The target is a bacterial ASCH domain-containing protein: MTMKYSVPTLVVNIKQQFFAAILAQPRRKFIEYRDLTDYWETRLAKVGKPPFNLRLLNGMTPPVPEATVRVTKVVRKKRSKTIELHLGKVLNVKHWDRKKECPKR

The starting binder is a nanobody (VHH): QVQLQESGGGLVQAGGSLRLSCAKSGRTDRVLAVGWFRQAPGKEREFVAAIDWYDDITNYADSVKGRFTILRDKGMNTAYLQMNSLEPEDTAVYYCAAQWFDSLLGEVVLFWGQGTQVTVSS

This is the structural model for those sequences.
Amino acid sequence: MTMKYSVPTLVVNIKQQFFAAILAQPRRKFIEYRDLTDYWETRLAKVGKPPFNLRLLNGMTPPVPEATVRVTKVVRKKRSKTIELHLGKVLNVKHWDRKKECPKR
Amino acid sequence: QVQLQESGGGLVQAGGSLRLSCAKSGRTDRVLAVGWFRQAPGKEREFVAAIDWYDDITNYADSVKGRFTILRDKGMNTAYLQMNSLEPEDTAVYYCAAQWFDSLLGEVVLFWGQGTQVTVSS
């Protein structure tokens, strides 16, 4: 059974400091980085061209803080061997206190 | 699904070192991260360390930072926990866990190994 009308979603782990920065107010981190590798190229091919969603998981300890953010552009930087995921709006936040910038337990 | 097989536990003197291994098999292409948890007698299971399977994103519990290192070998489908400067307080059953993404349900699920005993004597 397939999901109805879903925007493709890329699910990744992220360190707490970067998770917090992506969700910060008033100034947010707007670019997330991954290594330019065959693995990430394969992952990106499965979700297709932007826009798609990026579902960020902060750690493995339940209840795991998570956020979903729109990806608006993907840029590949050959010299630095990095992929830039350019971020749009924050669509969903779970198990995270945005004011205190820490997990909600 | 994914299966995890742990090894490398044992008895070691305080100050010593051990390396734990966790081999994964099955639908391993869905594994996002691998981590280690531990449970001492009478205590709740606690997080130790985790590594994103394809990037060098690692996380450690404060109690093990600087002493423990999580590593993985993608070719062997195996994660390792190098434990140095072991203390009696590190005595526990150590469990490997795989963070697995079920794309059909849109859910993240943990799969657990059987556990391996680590005993640190004074």

The site spans target strand residues V11, N13, R34, R55 and L57, helical Y39 and W40, and a loop carrying G59, M60 and P62. The changes in binding described here are a computer model's assessments of interfaces that are themselves predicted, not measured.

Numbering runs sequentially along each chain, not by an antibody scheme, and residues belong to the binder unless marked as the target's. Each design is built on and compared with the parent, the best design so far.

## Design 1: R30G

Q: R30, in CDR1, makes no lasting contact with the target. Does R30G matter?

A: It does: the design is predicted to bind more tightly and becomes the parent. G30 has no steady partner either, but L110 now rests against target P62. Any benefit is probably indirect, perhaps through a freer CDR1.

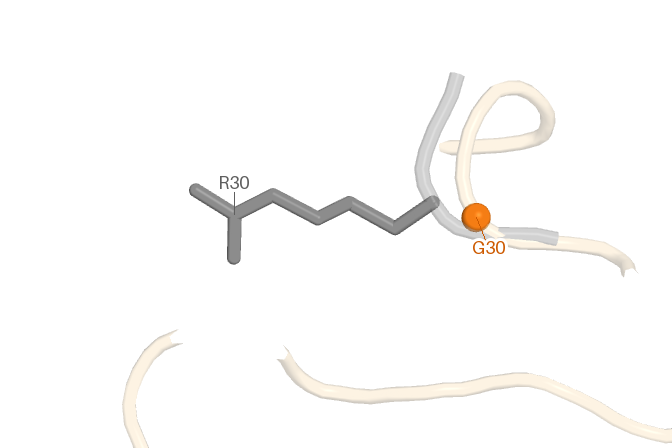
R30G, with the old side chain gray and the new residue orange; target residues, blue in close-ups, are too distant to appear here. Here and below, any dashes link polar atoms that lie close in one sampled model; the description keeps to bonds found in a majority of the models.

## Design 2: L32N

Q: L32, in CDR1, grazes target V11, R43 and L57. What does the polar substitution L32N do?

A: It is predicted to impair binding. N32 hydrogen-bonds to target Y39, but the nanobody shifts: A33, Q99 and L110 lose contacts with target M60, G59 and P62, respectively. The new bond apparently cannot repay those losses.

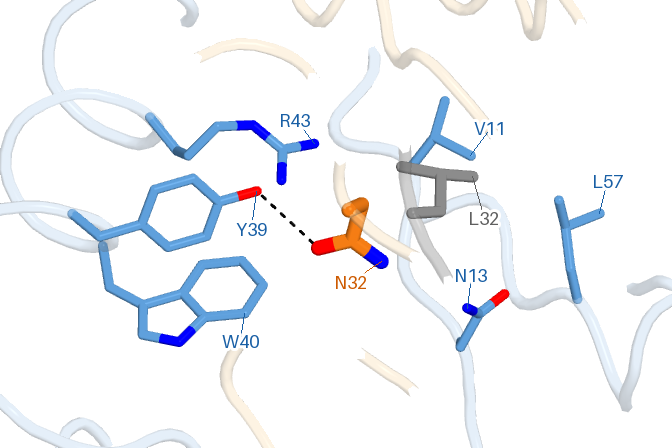
L32N among target V11, Y39, R43 and L57.

## Design 3: D52N and Q99S

Q: D52, in CDR2, lightly touches target N13 and R34. Q99, in CDR3, hydrogen-bonds to the target's N13 and G59 backbone and lies against its M60. How do D52N and Q99S fare together?

A: The design is a far poorer predicted binder, with no reliable placement on the target. Serine may be too short to replace glutamine's bonds, though the two substitutions are not separated here.

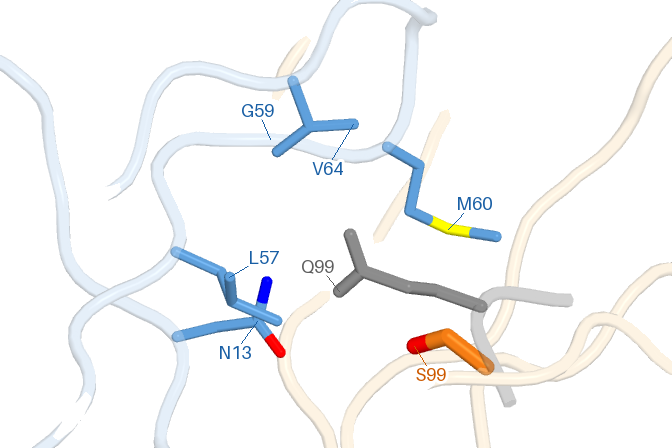
Q99S with target N13, L57, G59 and M60.

## Design 4: D52G

Q: What if D52G removes the side chain beside target N13 and R34 altogether?

A: Predicted binding is about the same, and the parent stays. G52 makes no steady contact, while D55 loses both its hold on target W40 and its unfavorable closeness to target D35, effects that may cancel. The aspartate at 52 looks dispensable here.

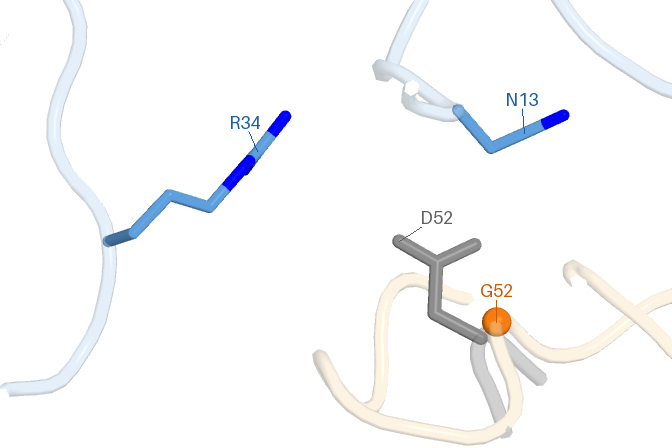
D52G beside target N13 and R34.

## Design 5: Y54N

Q: Y54, in CDR2, leans on target Y39. What comes of trading its ring for a small amide with Y54N?

A: Expected affinity hardly moves, so Y54 stays. N54 still lies against target Y39 and adds a hydrogen bond to it, suggesting that an aromatic partner is unnecessary.

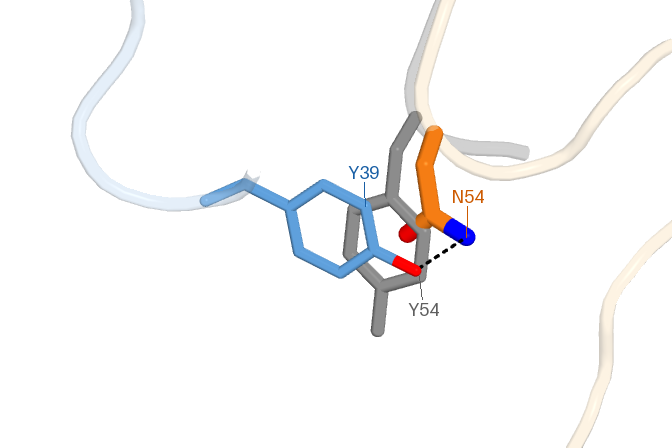
Y54N next to target Y39.

## Design 6: Y54F

Q: Y54F keeps the ring that meets target Y39 and drops the hydroxyl. What is the effect?

A: This substitution is expected to hurt. F54 still contacts target Y39, so the contacts offer no clear explanation. A wholly nonpolar ring may be less comfortable here than a side chain with a polar tip.

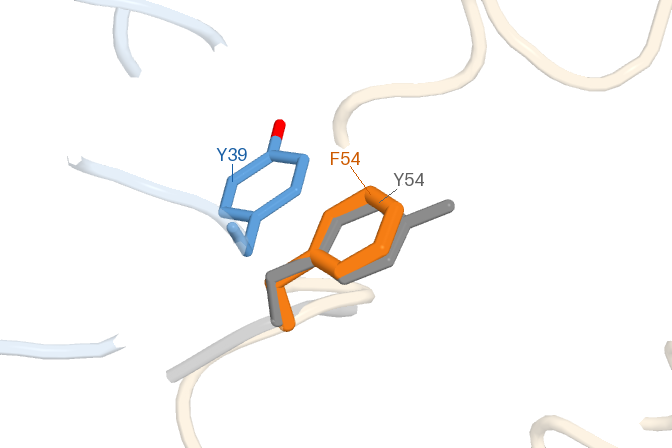
Y54F next to target Y39.

## Design 7: L32P

Q: L32P puts proline where leucine skims target V11, R43 and L57. How does binding respond?

A: The design is predicted to bind much more weakly, and no dependable complex emerges. Proline restricts the backbone and removes its amide hydrogen, which may distort CDR1.

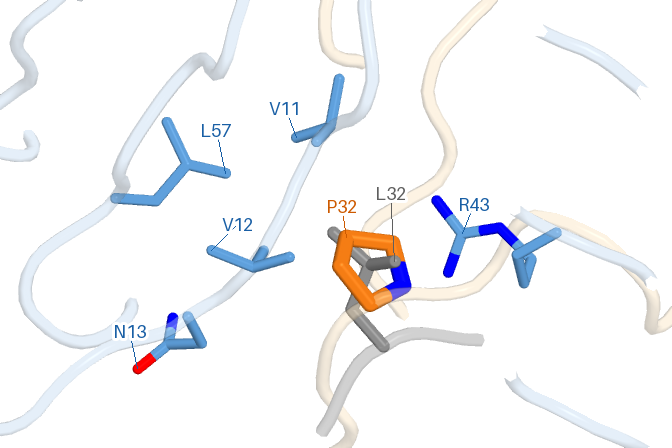
L32P with target V11, N13, R43 and L57.

## Design 8: G35D

Q: G35, at the end of CDR1, just reaches target M60. What happens with G35D?

A: Affinity is expected to fall sharply, and the binding arrangement becomes uncertain. In the parent, A33, F37, A50 and Q99 surround target M60. Aspartate probably brings both crowding and a buried charge to that largely nonpolar pocket.

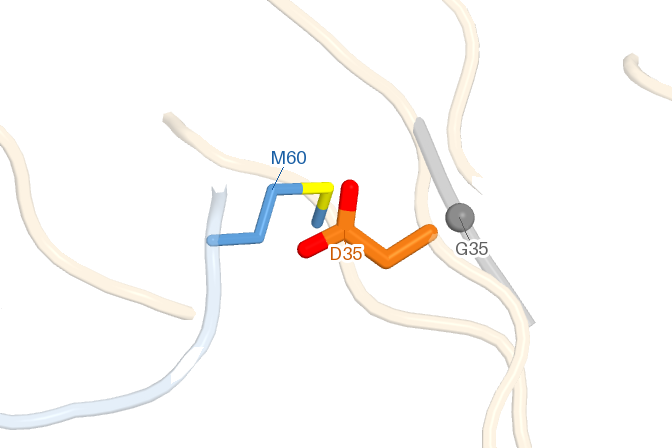
G35D near target M60, with the variant laid onto the parent's pose.

## Design 9: A97T

Q: A97, at the base of CDR3, also brushes target M60. What does A97T bring?

A: It gives a poorer predicted binder whose position on the target is unclear. Threonine's branched side chain may take up room that the methionine needs.

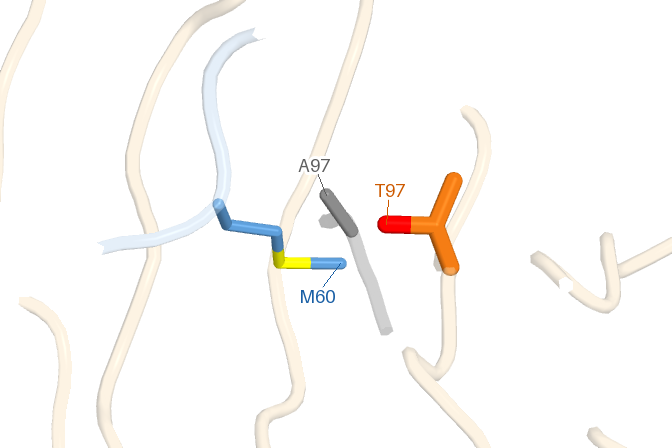
A97T near target M60.

## Design 10: V34F

Q: V34, in CDR1, has only marginal contact with target M60. How does the larger V34F compare?

A: Weaker binding is predicted. The contact of F34 with target M60 remains marginal, leaving the loss unexplained, although the ring could disturb the nanobody's own packing.

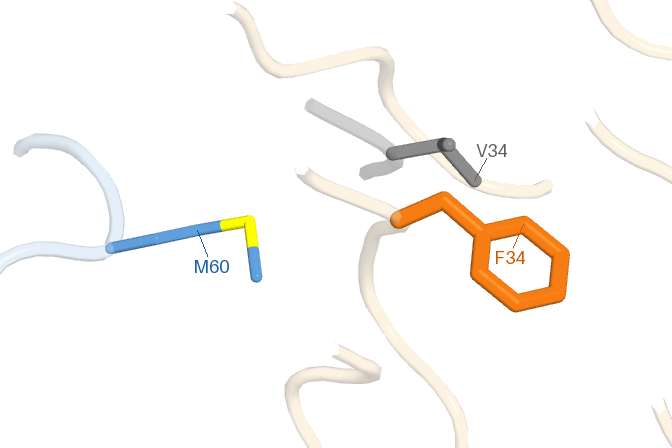
V34F near target M60.

## Design 11: G106A

Q: G106, in CDR3, hydrogen-bonds through its backbone to target R55. Does G106A change anything?

A: Predicted binding is essentially unchanged, and the parent is kept. A106 makes the same bond, as befits a contact that uses no binder side chain.

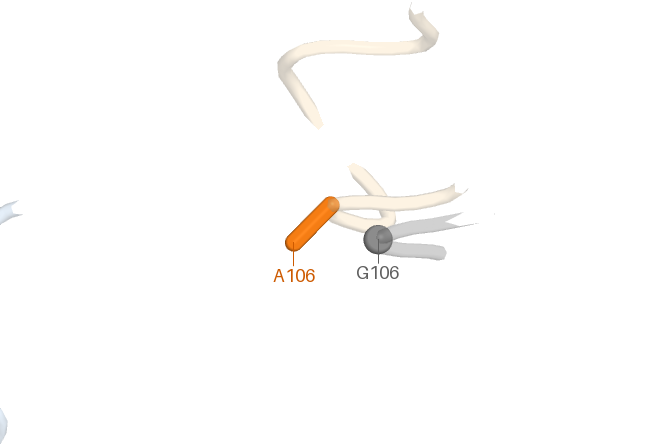
G106A, with no target residue near enough to be drawn.

## Design 12: L32Y

Q: L32Y swaps the leucine near target V11, R43 and L57 for an aromatic residue. What follows?

A: It is predicted to impair binding severely, leaving no trustworthy pose. Tyrosine may be too large and rigid for this space, so a light contact need not mean spare room.

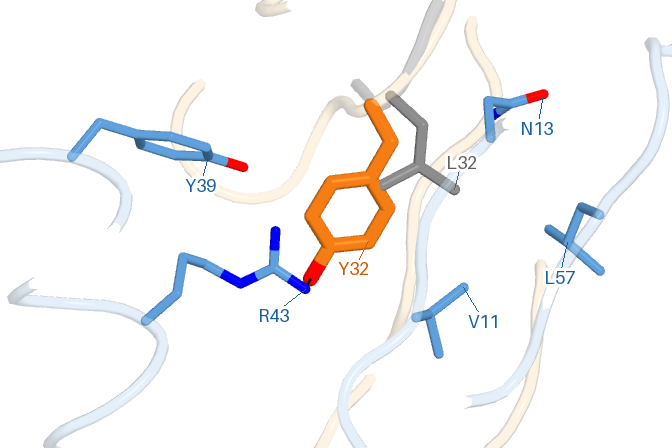
L32Y among target V11, Y39, R43 and L57.

## Design 13: L32I and G106N

Q: L32I reshapes the side chain by target V11, R43 and L57, while G106N alters the residue bonded to target R55. What does the pair do?

A: Expected affinity stays level, and neither substitution is retained. I32 sits against target V11, V12 and N13, and N106 keeps the backbone bond. Position 32 seems suited to a medium-sized aliphatic side chain.

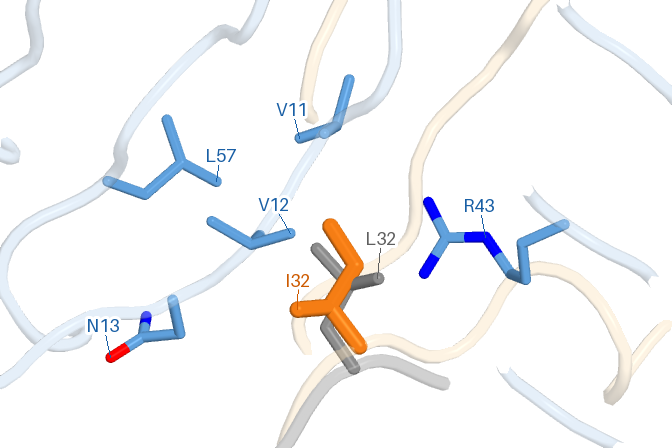
L32I with target V11, V12 and N13.

## Design 14: F101T

Q: F101, in CDR3, rests on target V11. What is the result of F101T?

A: The design is a comparable predicted binder, so F101 stays. T101 still meets target V11 and L32 closes in on it, while L110 leaves target P62. A large ring appears optional here.

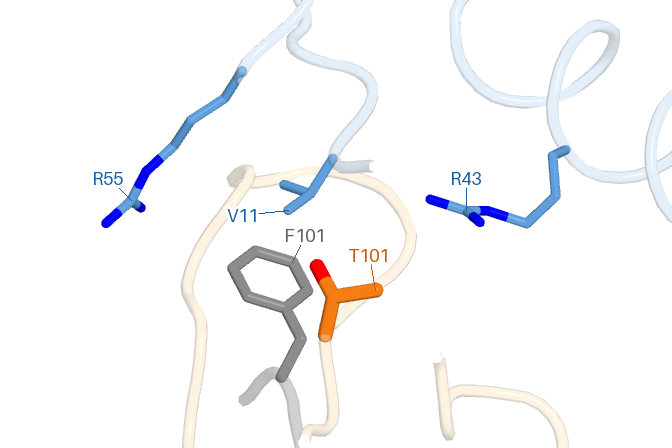
F101T with target V11, R43 and R55.

## Design 15: Y54G

Q: Y54G deletes the side chain lying against target Y39. How does it fare?

A: It is predicted to bind far more tightly, making this design the parent. G54 only grazes target Y39 and W40, but L32 now presses on target V11 and A33 on target N13. D55 exchanges its salt bridge with target R34 for packing. Since asparagine gives no such gain, glycine's minimal size or backbone freedom may be what lets the neighbors settle.

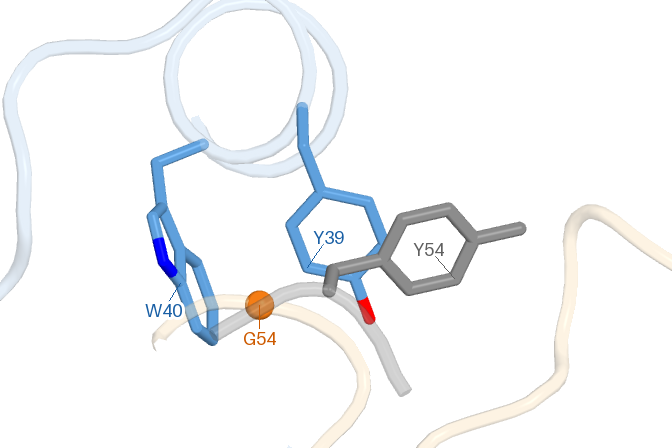
Y54G beside target Y39 and W40.

## Design 16: A50S and F101I

Q: A50, in CDR2, contacts target M60, and F101 contacts target V11. What do A50S and F101I do together?

A: They make little difference to predicted binding and are not carried forward. Both contacts survive, probably because serine is still small and isoleucine still hydrophobic.

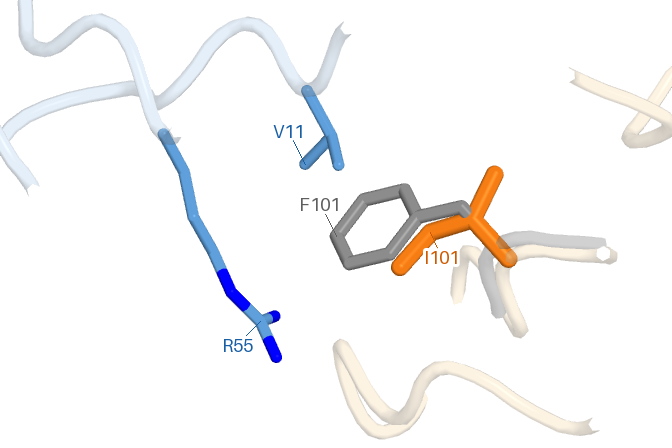
F101I with target V11 and R55.

## Design 17: L32S and G54F

Q: In the parent, L32 lies against target V11, and G54 skims target Y39 and W40. What about L32S with G54F?

A: The pair is expected to reduce affinity. S32 only brushes target N13, F54 meets target Y39, and the nanobody shifts. F47 reaches target T61, D52 hydrogen-bonds to target N13, and D55 returns from packing to a salt bridge with target R34. However, A33 leaves target N13 and F37 leaves target M60. Earlier designs cast suspicion on both substitutions, so neither can be singled out.

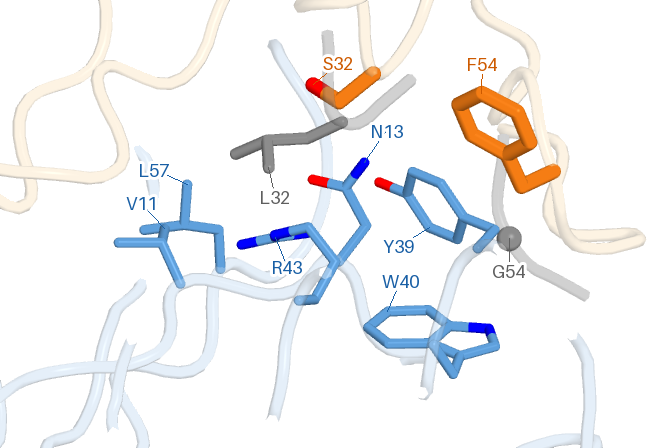
L32S and G54F with target V11, N13, Y39 and W40.

## Design 18: D56G and V108P

Q: D56, in CDR2, has no stable target partner, and V108, in CDR3, rests on target L57. How do D56G and V108P affect binding?

A: Together they are predicted to improve it, and both pass into the parent. G56 still lacks a steady contact, and P108 stays on target L57, so the contacts do not reveal why. Glycine might ease a CDR2 turn, or proline might steady CDR3.

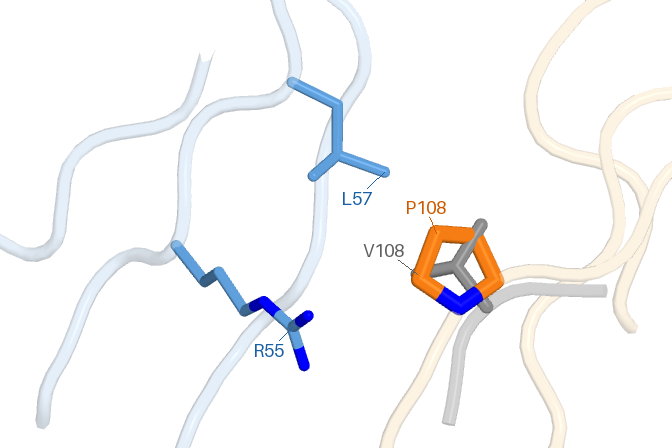
V108P beside target R55 and L57.

## Design 19: A33I

Q: A33, in CDR1, fits against target N13 and M60. What does the added hydrophobic bulk of A33I do?

A: It is expected to hurt badly. I33 touches the same residues, but Q99 loses its packing against target M60. The larger side chain probably crowds a pocket that alanine already fits.

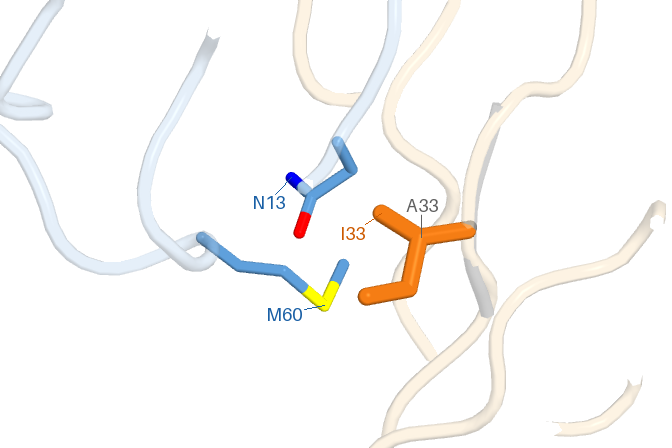
A33I with target N13 and M60.

## The resulting nanobody

The best overall is design 18, which carries R30G, Y54G, D56G and V108P: QVQLQESGGGLVQAGGSLRLSCAKSGRTDGVLAVGWFRQAPGKEREFVAAIDWGDGITNYADSVKGRFTILRDKGMNTAYLQMNSLEPEDTAVYYCAAQWFDSLLGEPVLFWGQGTQVTVSS

It is predicted to bind far more tightly than the starting nanobody, and its interface is modelled with confidence.

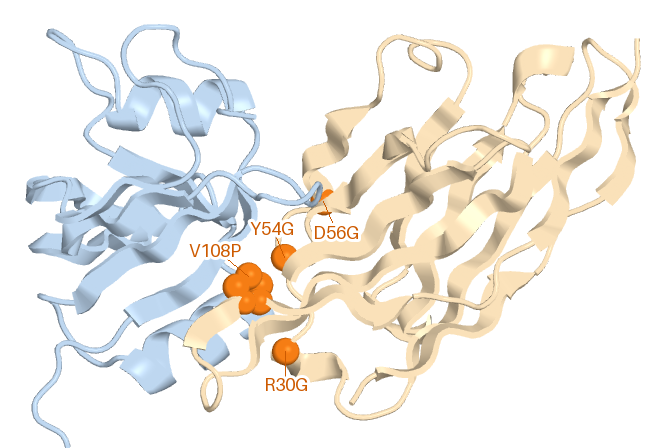
The whole final complex, with the target pale blue, the binder pale orange and side chains that differ from the start as orange spheres.

## What this target wants

The predictions favor a snug, mostly nonpolar pocket for target M60, lined by A33, F37, A50 and Q99, with small G35 and A97 nearby. Glutamine at 99 also hydrogen-bonds to the target's N13 and G59 backbone, though it is never tested alone. Target V11 is best served by leucine or isoleucine at 32, while position 101 accepts phenylalanine, threonine or isoleucine. Nonpolar P108 and L110 cover target L57 and P62, and the backbone bond from 106 to target R55 tolerates glycine, alanine or asparagine.

Near the target's helix, the predictions most clearly favor glycine at 54. In the final model, W53 and the V31 backbone engage target Y39, D55 meets target R34, D35 and W40, D52 forms a salt bridge with target R34, and I57 and T58 contact target K15. Glycine at 30 is also favored, as is G56 together with P108.

For tighter predicted binding, avoid extra bulk or charge around target M60 at positions 33, 34, 35 and 97, polar, aromatic or proline residues at 32, and phenylalanine at 54.